Scientist: How does a small protein grip a surface that is mostly hydrocarbon, with exposed strand backbone and a few charges at its rim? That is the problem posed by this site on an Acinetobacter glutamine amidotransferase-related protein, possibly one domain of it.

The target is: MSTTNAFPKTIYAIQHLAFEDLGSLEDVFYQLGFRVRYFEAGVDDLTAAFAHDGLTIILGGPIGVYETEDYPFLKAEIALLKQRLAADKPTLGICLGAQLIAYALG

The starting 85-residue minibinder is: MDIVIYGKSEEKLKEFLEEYGEFIIYAFFDEEPSEIESLEDFVEALRSKGYDVEKEENEDAPEGYREFVLKVKDPGIRFVVSIEQ

Predicted complex (target, then binder):
Amino acid sequence: MSTTNAFPKTIYAIQHLAFEDLGSLEDVFYQLGFRVRYFEAGVDDLTAAFAHDGLTIILGGPIGVYETEDYPFLKAEIALLKQRLAADKPTLGICLGAQLIAYALG
Amino acid sequence: MDIVIYGKSEEKLKEFLEEYGEFIIYAFFDEEPSEIESLEDFVEALRSKGYDVEKEENEDAPEGYREFVLKVKDPGIRFVVSIEQ
């Protein structure tokens, strides 16, 4: 059973290579009534994070968006991201995440 | 720092900013802005707090998209706002 309006909104954040989290931004999110749930690209199944009706934040990482041979999980992440953007769900990309959105849009 | 925001239409971008615009400004700038209902409100909220915001349309946007680049000089954040045509 899903949680109701009595609980804070959840932000899903996608990490790459366990490199970065939201850091001090996480405290601000809590002050605004949000919770943060992290997903690790290439480790976790990202389906739920990209199907999420609330905000999904795509974080940075120490890799380039075009390095799909060295990091094959990027292909699956980009495919899910394309579906999310087509479904018009709220998405924010930071650094690598910004590049992933730009790449997904074409 | 680069941040990308996408809207499937101008109306959808407005909906995104209405729900998350205040959150973004508070999170990245530690400012408590007034309500934000548009990209213009987003820029004005930052300018009213004293930030130097340059807004330009990106002539090199991907085919089928309009892009606006918002450069906030200090703390050096660049928002790329893409809208599908």
């Amino acid at each position: 059973m899903s949680t109701t309006n009595a609980f804070p909104k959840t932000i899903y954040a996608i990490q790459h290579l366990a490199f970065e989290d939201l850091g001090s931004l996480e405290d601000v999110f809590y002050q605004l009534g949000f919770r943060v749930r992290y997903f690790e690209a290439g480790v976790d199944d990202l389906t739920a994070a990209f199907a999420h009706d609330g905000l999904t934040i795509i974080l940075g990482g120490p890799i380039g968006v075009y390095e799909t041979e060295d990091y094959p999980f990027l292909k699956a992440e980009i495919a899910l991201l394309k579906q999310r953007l087509a479904a018009d769900k709220p998405t924010l990309g930071i650094c690598l995440g910004a590049q992933l959105i730009a790449y997904a849009l074409g | 720092m680069d941040i990308v925001i996408y809207g499937k239409s101008e109306e959808k971008l407005k909906e995104f900013l209405e729900e998350y615009g205040e959150f973004i400004i508070y999170a990245f700038f530690d400012e408590e802005p007034s309500e934000i209902e548009s990209l213009e409100d987003f820029v004005e909220a930052l300018r009213s707090k004293g930030y130097d915001v340059e807004k330009e349309e990106n002539e090199d946007a991907p085919e089928g998209y309009r892009e606006f680049v918002l450069k906030v000089k200090d703390p050096g954040i660049r928002f790329v706002v893409s809208i599908e045509q």

Colleague: The binder pairs its first strand with target Gly93 and Cys95 and lays its first helix across a hydrophobic patch alongside. All structures and binding effects here are computed estimates, untested by experiment. Each round edits the best design so far, the parent.

Scientist: Take p.Ile24Lys, p.Pro62Phe, p.Tyr65Trp and p.Ser82Met. Binder Ile24 and Ser82 graze target Leu92 and Leu105, respectively; Pro62 meets target Gly106, and Tyr65 hydrogen-bonds to Leu105's backbone. Is the variant predicted to bind more tightly?

Colleague: No, far less tightly. No reliable pose emerges. Charge near target Leu92 or extra bulk near Leu105 could be responsible.

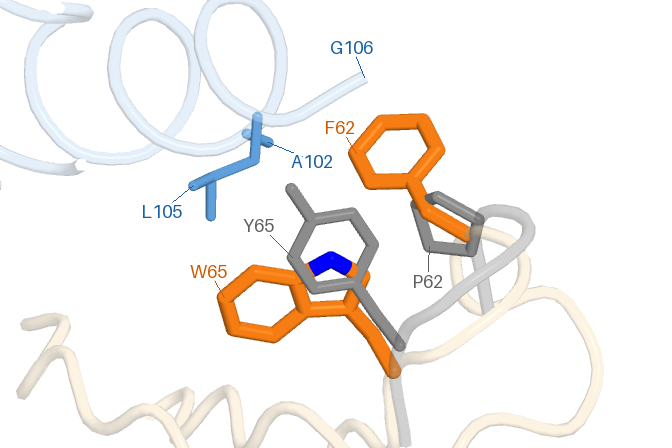
Edits p.Pro62Phe and p.Tyr65Trp near target Leu105 and Gly106, with old side chains gray, new ones orange and target residues blue. Here and below, any dashes link polar atoms that lie close in one sampled model; the discussion ignores those that don't recur across predictions.

Scientist: Binder Tyr6 rests against target Leu85 and Leu105, while Lys8 touches target Asp88 and hydrogen-bonds to Ala86's backbone. Which way do p.Tyr6Leu and p.Lys8Gln push predicted binding?

Colleague: Downward. Leu6 keeps both leucine contacts and gains a backbone bond to target Thr91, but Gln8 loses the Ala86 bond. That loss, or the smaller side chain at position 6, may explain it.

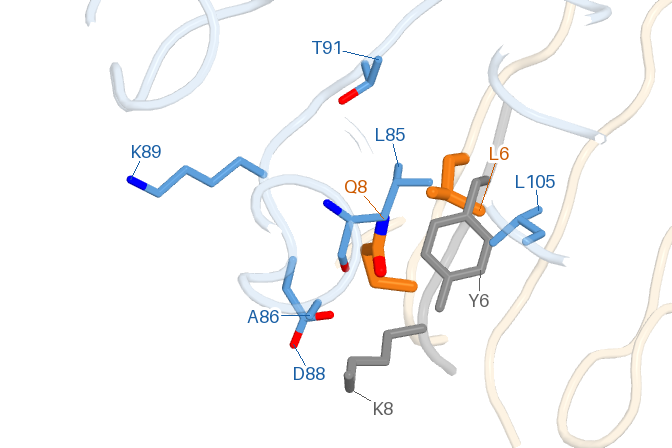
Edits p.Tyr6Leu and p.Lys8Gln near target Leu85, Ala86, Asp88 and Leu105.

Scientist: At those same positions, are p.Tyr6Phe and p.Lys8Asn deleterious?

Colleague: Yes, in the model. Phe6 preserves the ring and its contacts, yet Asn8 also misses target Ala86. Both variants remove a positive charge beside target Asp88, which suggests Lys8 matters, though neither isolates it.

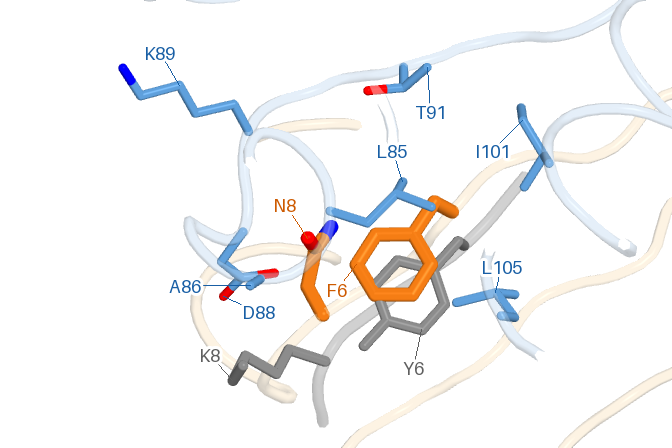
Edits p.Tyr6Phe and p.Lys8Asn near target Leu85, Ala86, Asp88 and Leu105.

Scientist: Binder Phe28 nestles among target Leu25, Leu92 and Ile94. Tell me whether p.Phe28Glu loses or gains affinity.

Colleague: It loses predicted affinity. Glu28 only skims Leu25 and Ile94. A carboxylate is costly to strip of water, and these hydrocarbon neighbors probably offer nothing in return.

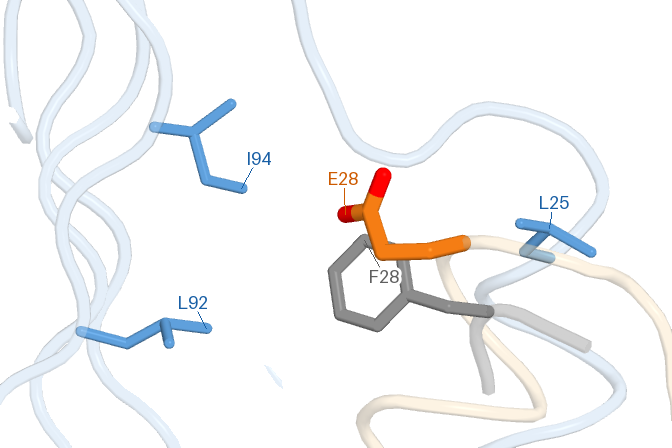
Edit p.Phe28Glu beside target Leu25, Leu92 and Ile94.

Scientist: Binder Phe23 contacts target Ile11, Phe29, Leu32, Phe34 and Leu55. Would p.Phe23Leu bind less well than the parent?

Colleague: No, it is predicted to bind better, and becomes the parent. Leu23 keeps only Phe29, Leu32 and Phe34, and binder Glu19 loses its salt bridge to target Lys9. The contacts don't explain the gain; perhaps leucine fits with less strain.

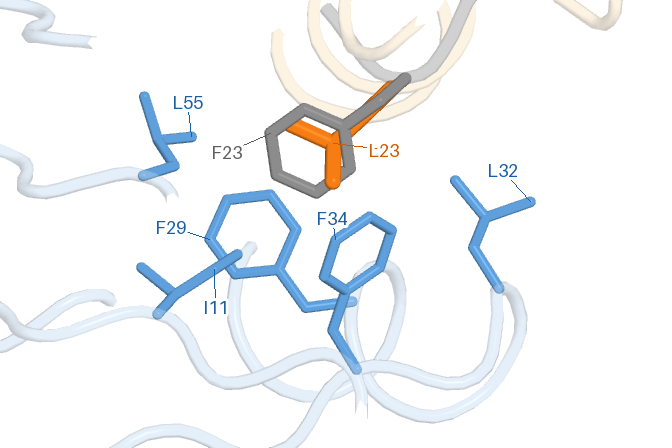
Edit p.Phe23Leu among target Ile11, Phe29, Leu32, Phe34 and Leu55.

Scientist: Now p.Ile5His, p.Tyr26Glu, p.Phe28Gln and p.Tyr65Lys. Binder Ile5 touches target Leu92; Tyr26 covers target Val28 and Leu32 and hydrogen-bonds to Gln31; Phe28 and Tyr65 sit as before. Is binding tighter?

Colleague: No, it is modelled as weaker. His5 bonds to target Thr91's backbone, but Glu26 retains only Leu32, Gln28 has no lasting contact, and Lys65 scarcely reaches Leu105. Together, these polar replacements probably sacrifice too much nonpolar packing.

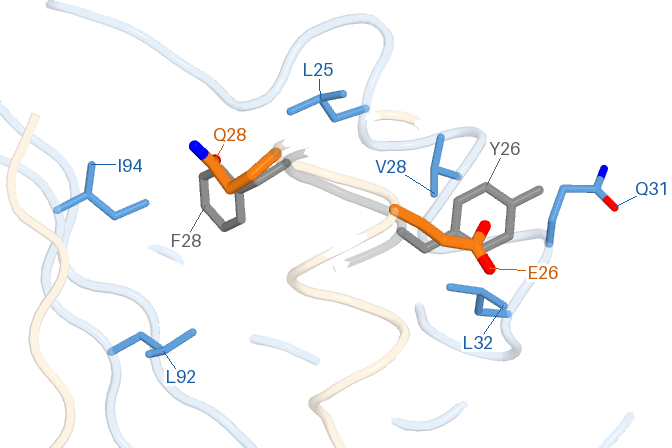
Edits p.Tyr26Glu and p.Phe28Gln near target Leu25, Val28, Leu32 and Ile94.

Scientist: Consider p.Lys8Arg, p.Phe16Lys, p.Leu23Met and p.Ile24Asn. Binder Lys8 holds target Ala86 and Asp88, Phe16 lies against Leu55 and Pro90, Leu23 sits by Phe29, and Ile24 brushes Leu92. Where does predicted binding go?

Colleague: Sharply downward, with no dependable placement. Lys16 and Asn24 bring polar groups toward a greasy surface, a plausible but unisolated cause.

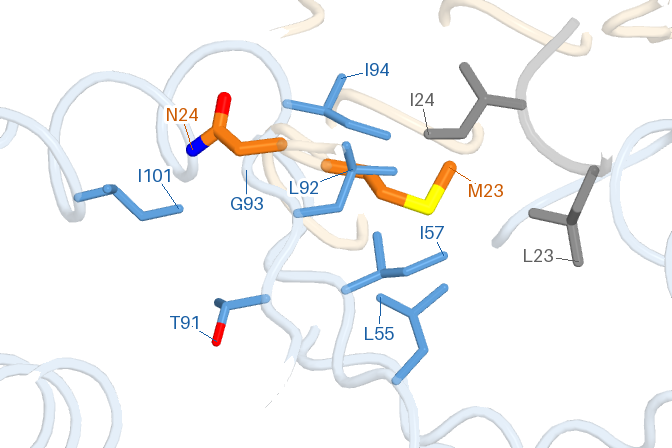
Edits p.Leu23Met and p.Ile24Asn, overlaid on the parent's pose, near target Leu55, Leu92 and Ile94.

Scientist: Binder Tyr20 touches target Phe34, Leu55 and Pro90, and hydrogen-bonds to Leu55's backbone. Is p.Tyr20Met harmful?

Colleague: Yes, the prediction is weaker binding. Met20 reaches target Phe7 and keeps Leu55, but gives up Phe34, Pro90 and the hydrogen bond. A flexible chain seems a poor substitute for a broad ring here.

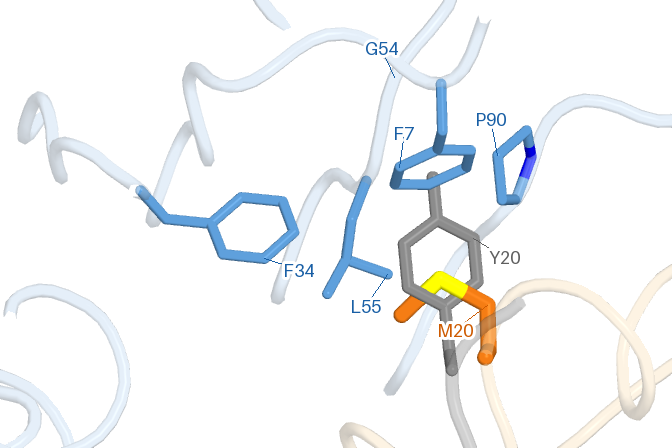
Edit p.Tyr20Met near target Phe7, Phe34, Leu55 and Pro90.

Scientist: Then p.Ile3His, p.Ile5Phe, p.Tyr20Val and p.Ala27Leu. Both binder isoleucines meet target Leu92, Tyr20 bridges Phe34 and Pro90, and Ala27 faces Phe29. Is affinity lost or gained?

Colleague: Much predicted affinity is lost, and the pose is uncertain. Removing the ring at position 20 fits the methionine result, though polar His3 or bulkier Phe5 and Leu27 could contribute.

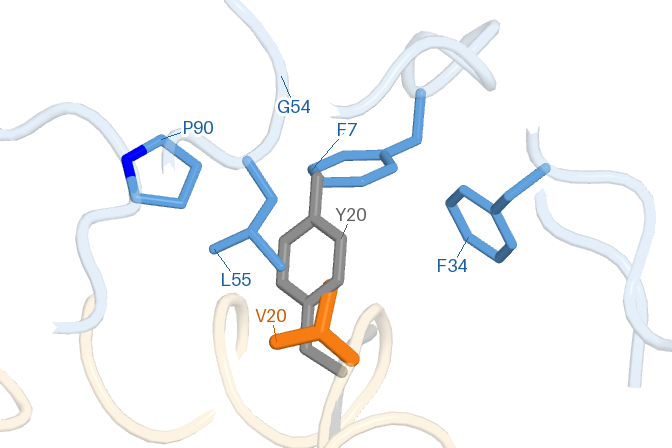
Edit p.Tyr20Val near target Phe34, Leu55 and Pro90.

Scientist: What about p.Asp2Ile, p.Ile5Trp, p.Lys12Arg and p.Tyr26Trp? Binder Asp2 pairs with target Cys95 through the backbone, Lys12 salt-bridges Asp88, Ile5 touches Leu92, and Tyr26 covers Val28 and Leu32. Would this bind less well?

Colleague: No, about as well in the model, so the parent stays. Ile2 keeps the backbone bond, Arg12 adds one to target Asp88's backbone, and Trp5 grazes Leu92. Trp26 keeps its packing without the Gln31 hydrogen bond. Small gains and losses may cancel.

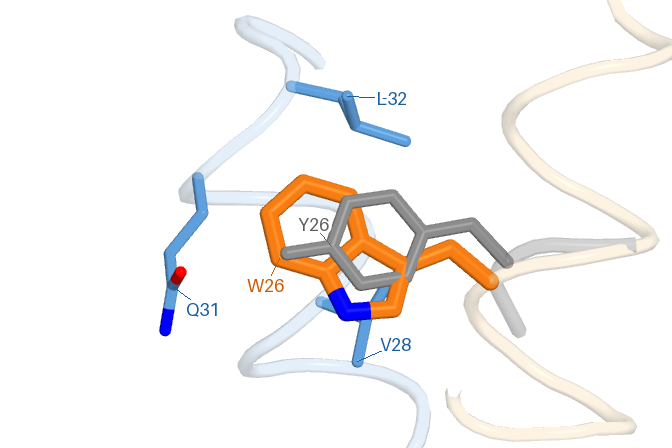
Edit p.Tyr26Trp against target Val28, Gln31 and Leu32.

Scientist: With binder Ile5 still against target Leu92, does p.Ile5Asn alone tighten binding?

Colleague: No, predicted binding is far weaker, and no trustworthy complex forms. Since tryptophan is tolerated in combination, the likely need is nonpolar character more than exact shape. Asparagine also tends to disfavor strands.

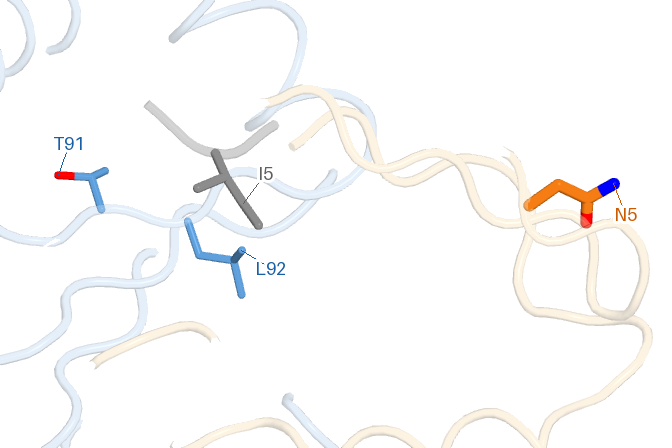
Edit p.Ile5Asn, overlaid on the parent's pose, beside target Thr91 and Leu92.

Scientist: Binder Phe16 spans target Leu55 and Pro90, and Tyr26 spans Val28, Gln31 and Leu32. In which direction do p.Phe16Leu and p.Tyr26Arg move binding?

Colleague: Downward, as computed. Leu16 retains only Pro90, and Arg26 only Leu32. Either ring may be needed to cover its patch.

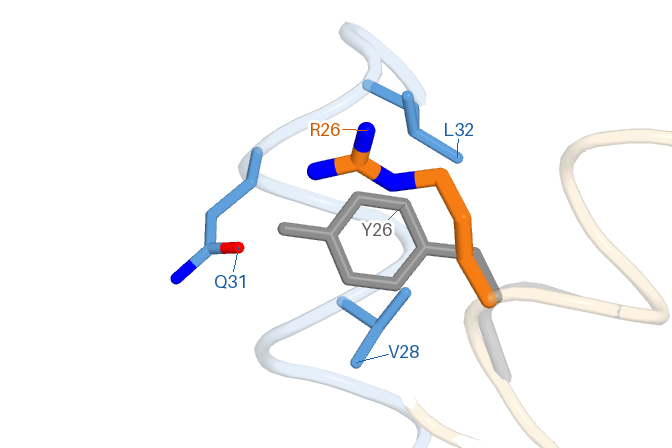
Edit p.Tyr26Arg near target Val28, Gln31 and Leu32.

Scientist: Binder Tyr6 touches target Leu85 and Leu105; Leu23 touches Phe29, Leu32 and Phe34. Are p.Tyr6Leu and p.Leu23Met deleterious?

Colleague: Yes, they are predicted to be. Both keep those contacts, and Met23 adds target Leu55. However, binder Lys8 loses its Ala86 bond and Lys12 its Asp88 bridge, so that polar edge may loosen.

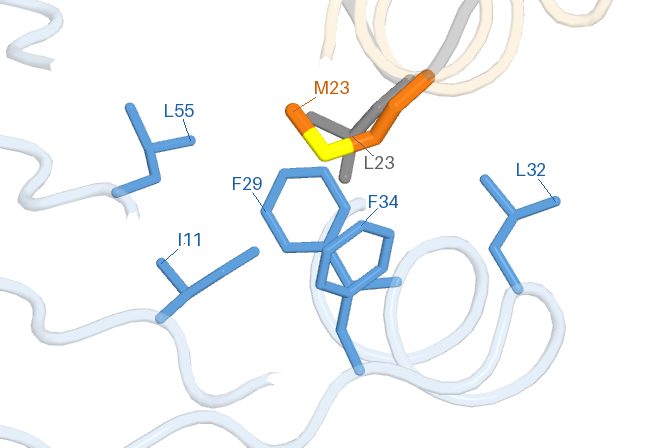
Edit p.Leu23Met among target Phe29, Leu32, Phe34 and Leu55.

Scientist: And p.Tyr6Lys alone, replacing the ring between target Leu85 and Leu105: loss or gain?

Colleague: A loss of predicted affinity. Lys6 reaches both leucines and bonds to Leu85's backbone, but binder Lys12 again loses its salt bridge. Together with the leucine variants, this suggests a ring fills the space better.

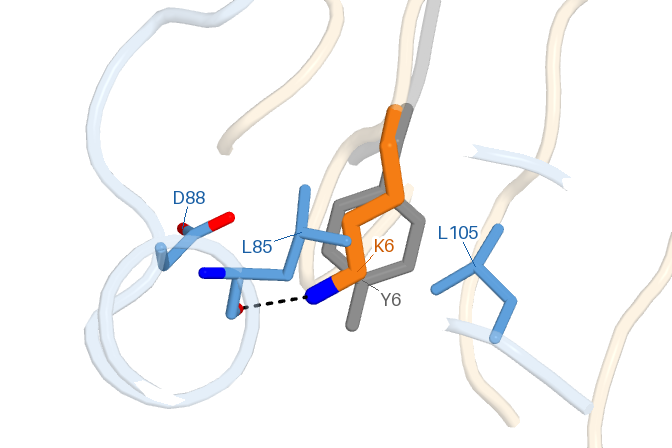
Edit p.Tyr6Lys near target Leu85, Asp88 and Leu105.

Scientist: Binder Gly7 has no persistent contact, and Ser82 just brushes target Leu105. Would p.Gly7Arg with p.Ser82Thr bind less well?

Colleague: No, it is expected to bind better, and both edits carry forward. Arg7 salt-bridges target Asp88, bonds to its backbone and touches Pro90, while Thr82 still only brushes Leu105. Binder Lys12 loses its bridge, and Glu19 regains target Lys9. Arginine's pairing is the likelier cause, though it isn't tested alone.

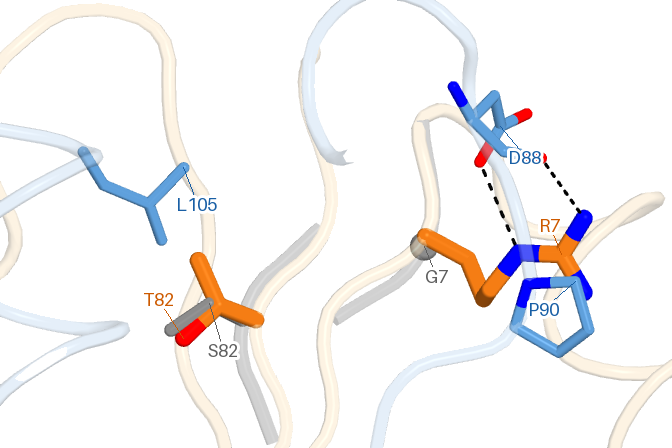
Edits p.Gly7Arg and p.Ser82Thr near target Asp88, Pro90 and Leu105.

Scientist: Take p.Lys12Leu, p.Glu19Gln, p.Ala27Met and p.Phe28His. Binder Lys12 now grazes target Asp88, Glu19 pairs with Lys9, Ala27 meets Phe29, and Phe28 contacts Leu25 and Ile94. Does the variant bind more tightly?

Colleague: No, far less tightly in the model, without a credible pose. Lost charges, crowding at position 27 and a more polar ring at 28 are all possible causes.

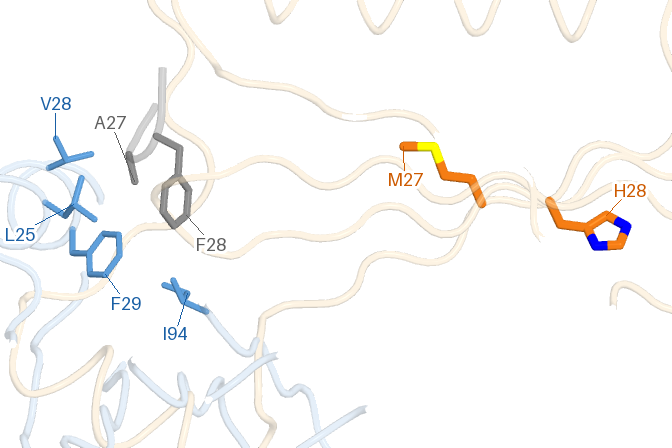
Edits p.Ala27Met and p.Phe28His, overlaid on the parent's pose, near target Leu25, Phe29 and Ile94.

Scientist: Now p.Asp2Glu, p.Val4Ala, p.Tyr6Phe and p.Lys12Arg. Binder Asp2 and Val4 pair with target Cys95 and Gly93, and Val4 also touches Ala98 and Ile101. Tyr6 meets Leu85 and Leu105, and Lys12 skims Asp88. Which way does binding move?

Colleague: Upward in the prediction, giving a new parent. The strand pairing survives, Glu2 adds target Ala98, and Ala4 and Phe6 keep their predecessors' contacts. Arg12 salt-bridges Asp88 and bonds to its backbone. That may help, but Arg12 also appears in a neutral round, and no edit is isolated. Phe6's presence here strengthens the suspicion against the earlier Asn8.

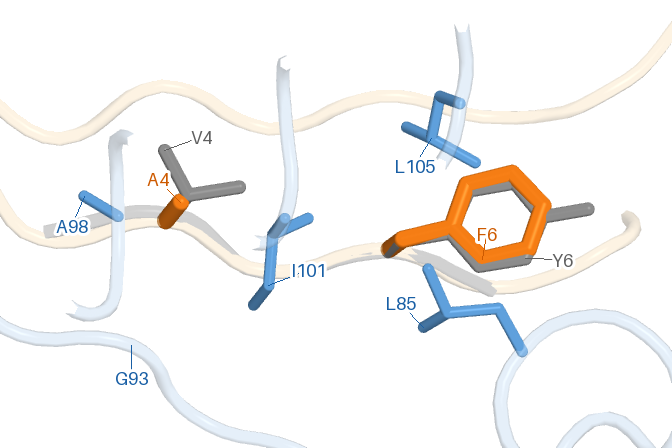
Edits p.Val4Ala and p.Tyr6Phe near target Leu85, Ala98, Ile101 and Leu105.

Scientist: Binder Tyr20 and Tyr65 hydrogen-bond to the backbones of target Leu55 and Leu105, respectively. Are p.Tyr20Phe and p.Tyr65His deleterious?

Colleague: No, they are predicted to be neutral, and the parent stays. Both bonds disappear and His65 hardly reaches Leu105, but Phe20 keeps target Phe34, Leu55 and Pro90. At position 20, the ring apparently matters more than the hydroxyl.

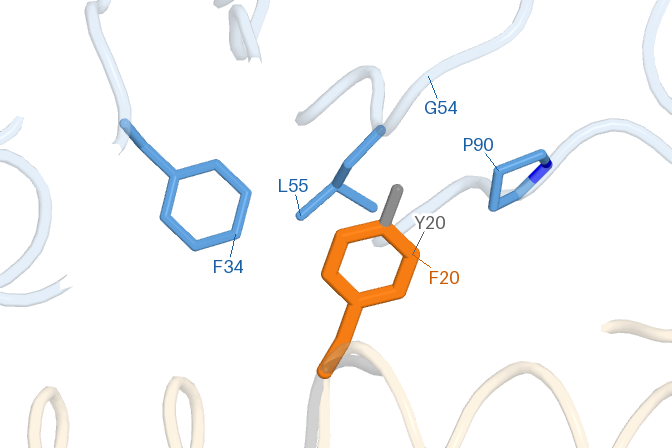
Edit p.Tyr20Phe near target Phe34, Leu55 and Pro90.

Scientist: Binder Ile3 contacts target Leu92, and Glu22 skims target Leu32. Do p.Ile3Leu and p.Glu22Arg lose or gain affinity?

Colleague: Neither, in the model, so they aren't kept. Leu3 switches to target Ile94, and Arg22 makes no stable contact. One hydrophobic contact seemingly replaces another, while position 22 is peripheral.

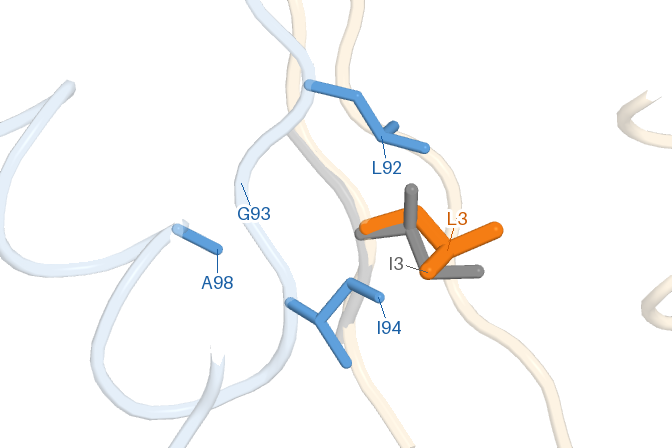
Edit p.Ile3Leu near target Leu92 and Ile94.

Scientist: Which design comes out best overall?

Colleague: The one carrying p.Asp2Glu, p.Val4Ala, p.Tyr6Phe, p.Gly7Arg, p.Lys12Arg, p.Phe23Leu and p.Ser82Thr. It is predicted to bind far better than the start, with a confidently modelled interface.

Its sequence is: MEIAIFRKSEERLKEFLEEYGELIIYAFFDEEPSEIESLEDFVEALRSKGYDVEKEENEDAPEGYREFVLKVKDPGIRFVVTIEQ

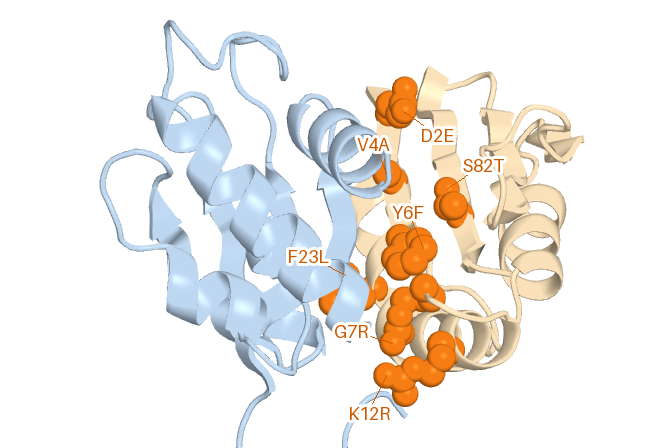
The whole final complex, with the target pale blue, the binder pale orange and side chains that differ from the start as orange spheres.

Scientist: So what does this target want from a binder?

Colleague: The predictions favor a strand whose positions 2 and 4 pair with target Cys95 and Gly93, with nonpolar side chains at 3 and 5 near Leu92 and a ring at 6 between Leu85 and Leu105. On the binder helix, they favor a ring at 20 against target Phe34, Leu55 and Pro90, leucine over phenylalanine at 23, and phenylalanine at 28 against Leu25 and Ile94.

From combined edits only, they also favor rings at binder positions 16 and 26, a small residue at 27, and Arg7, Lys8 and Arg12 around target Asp88. They disfavor polar or charged replacements on the hydrophobic face, especially at 5, 6 and 28, and trading the ring at 6 or 20 for a flexible chain.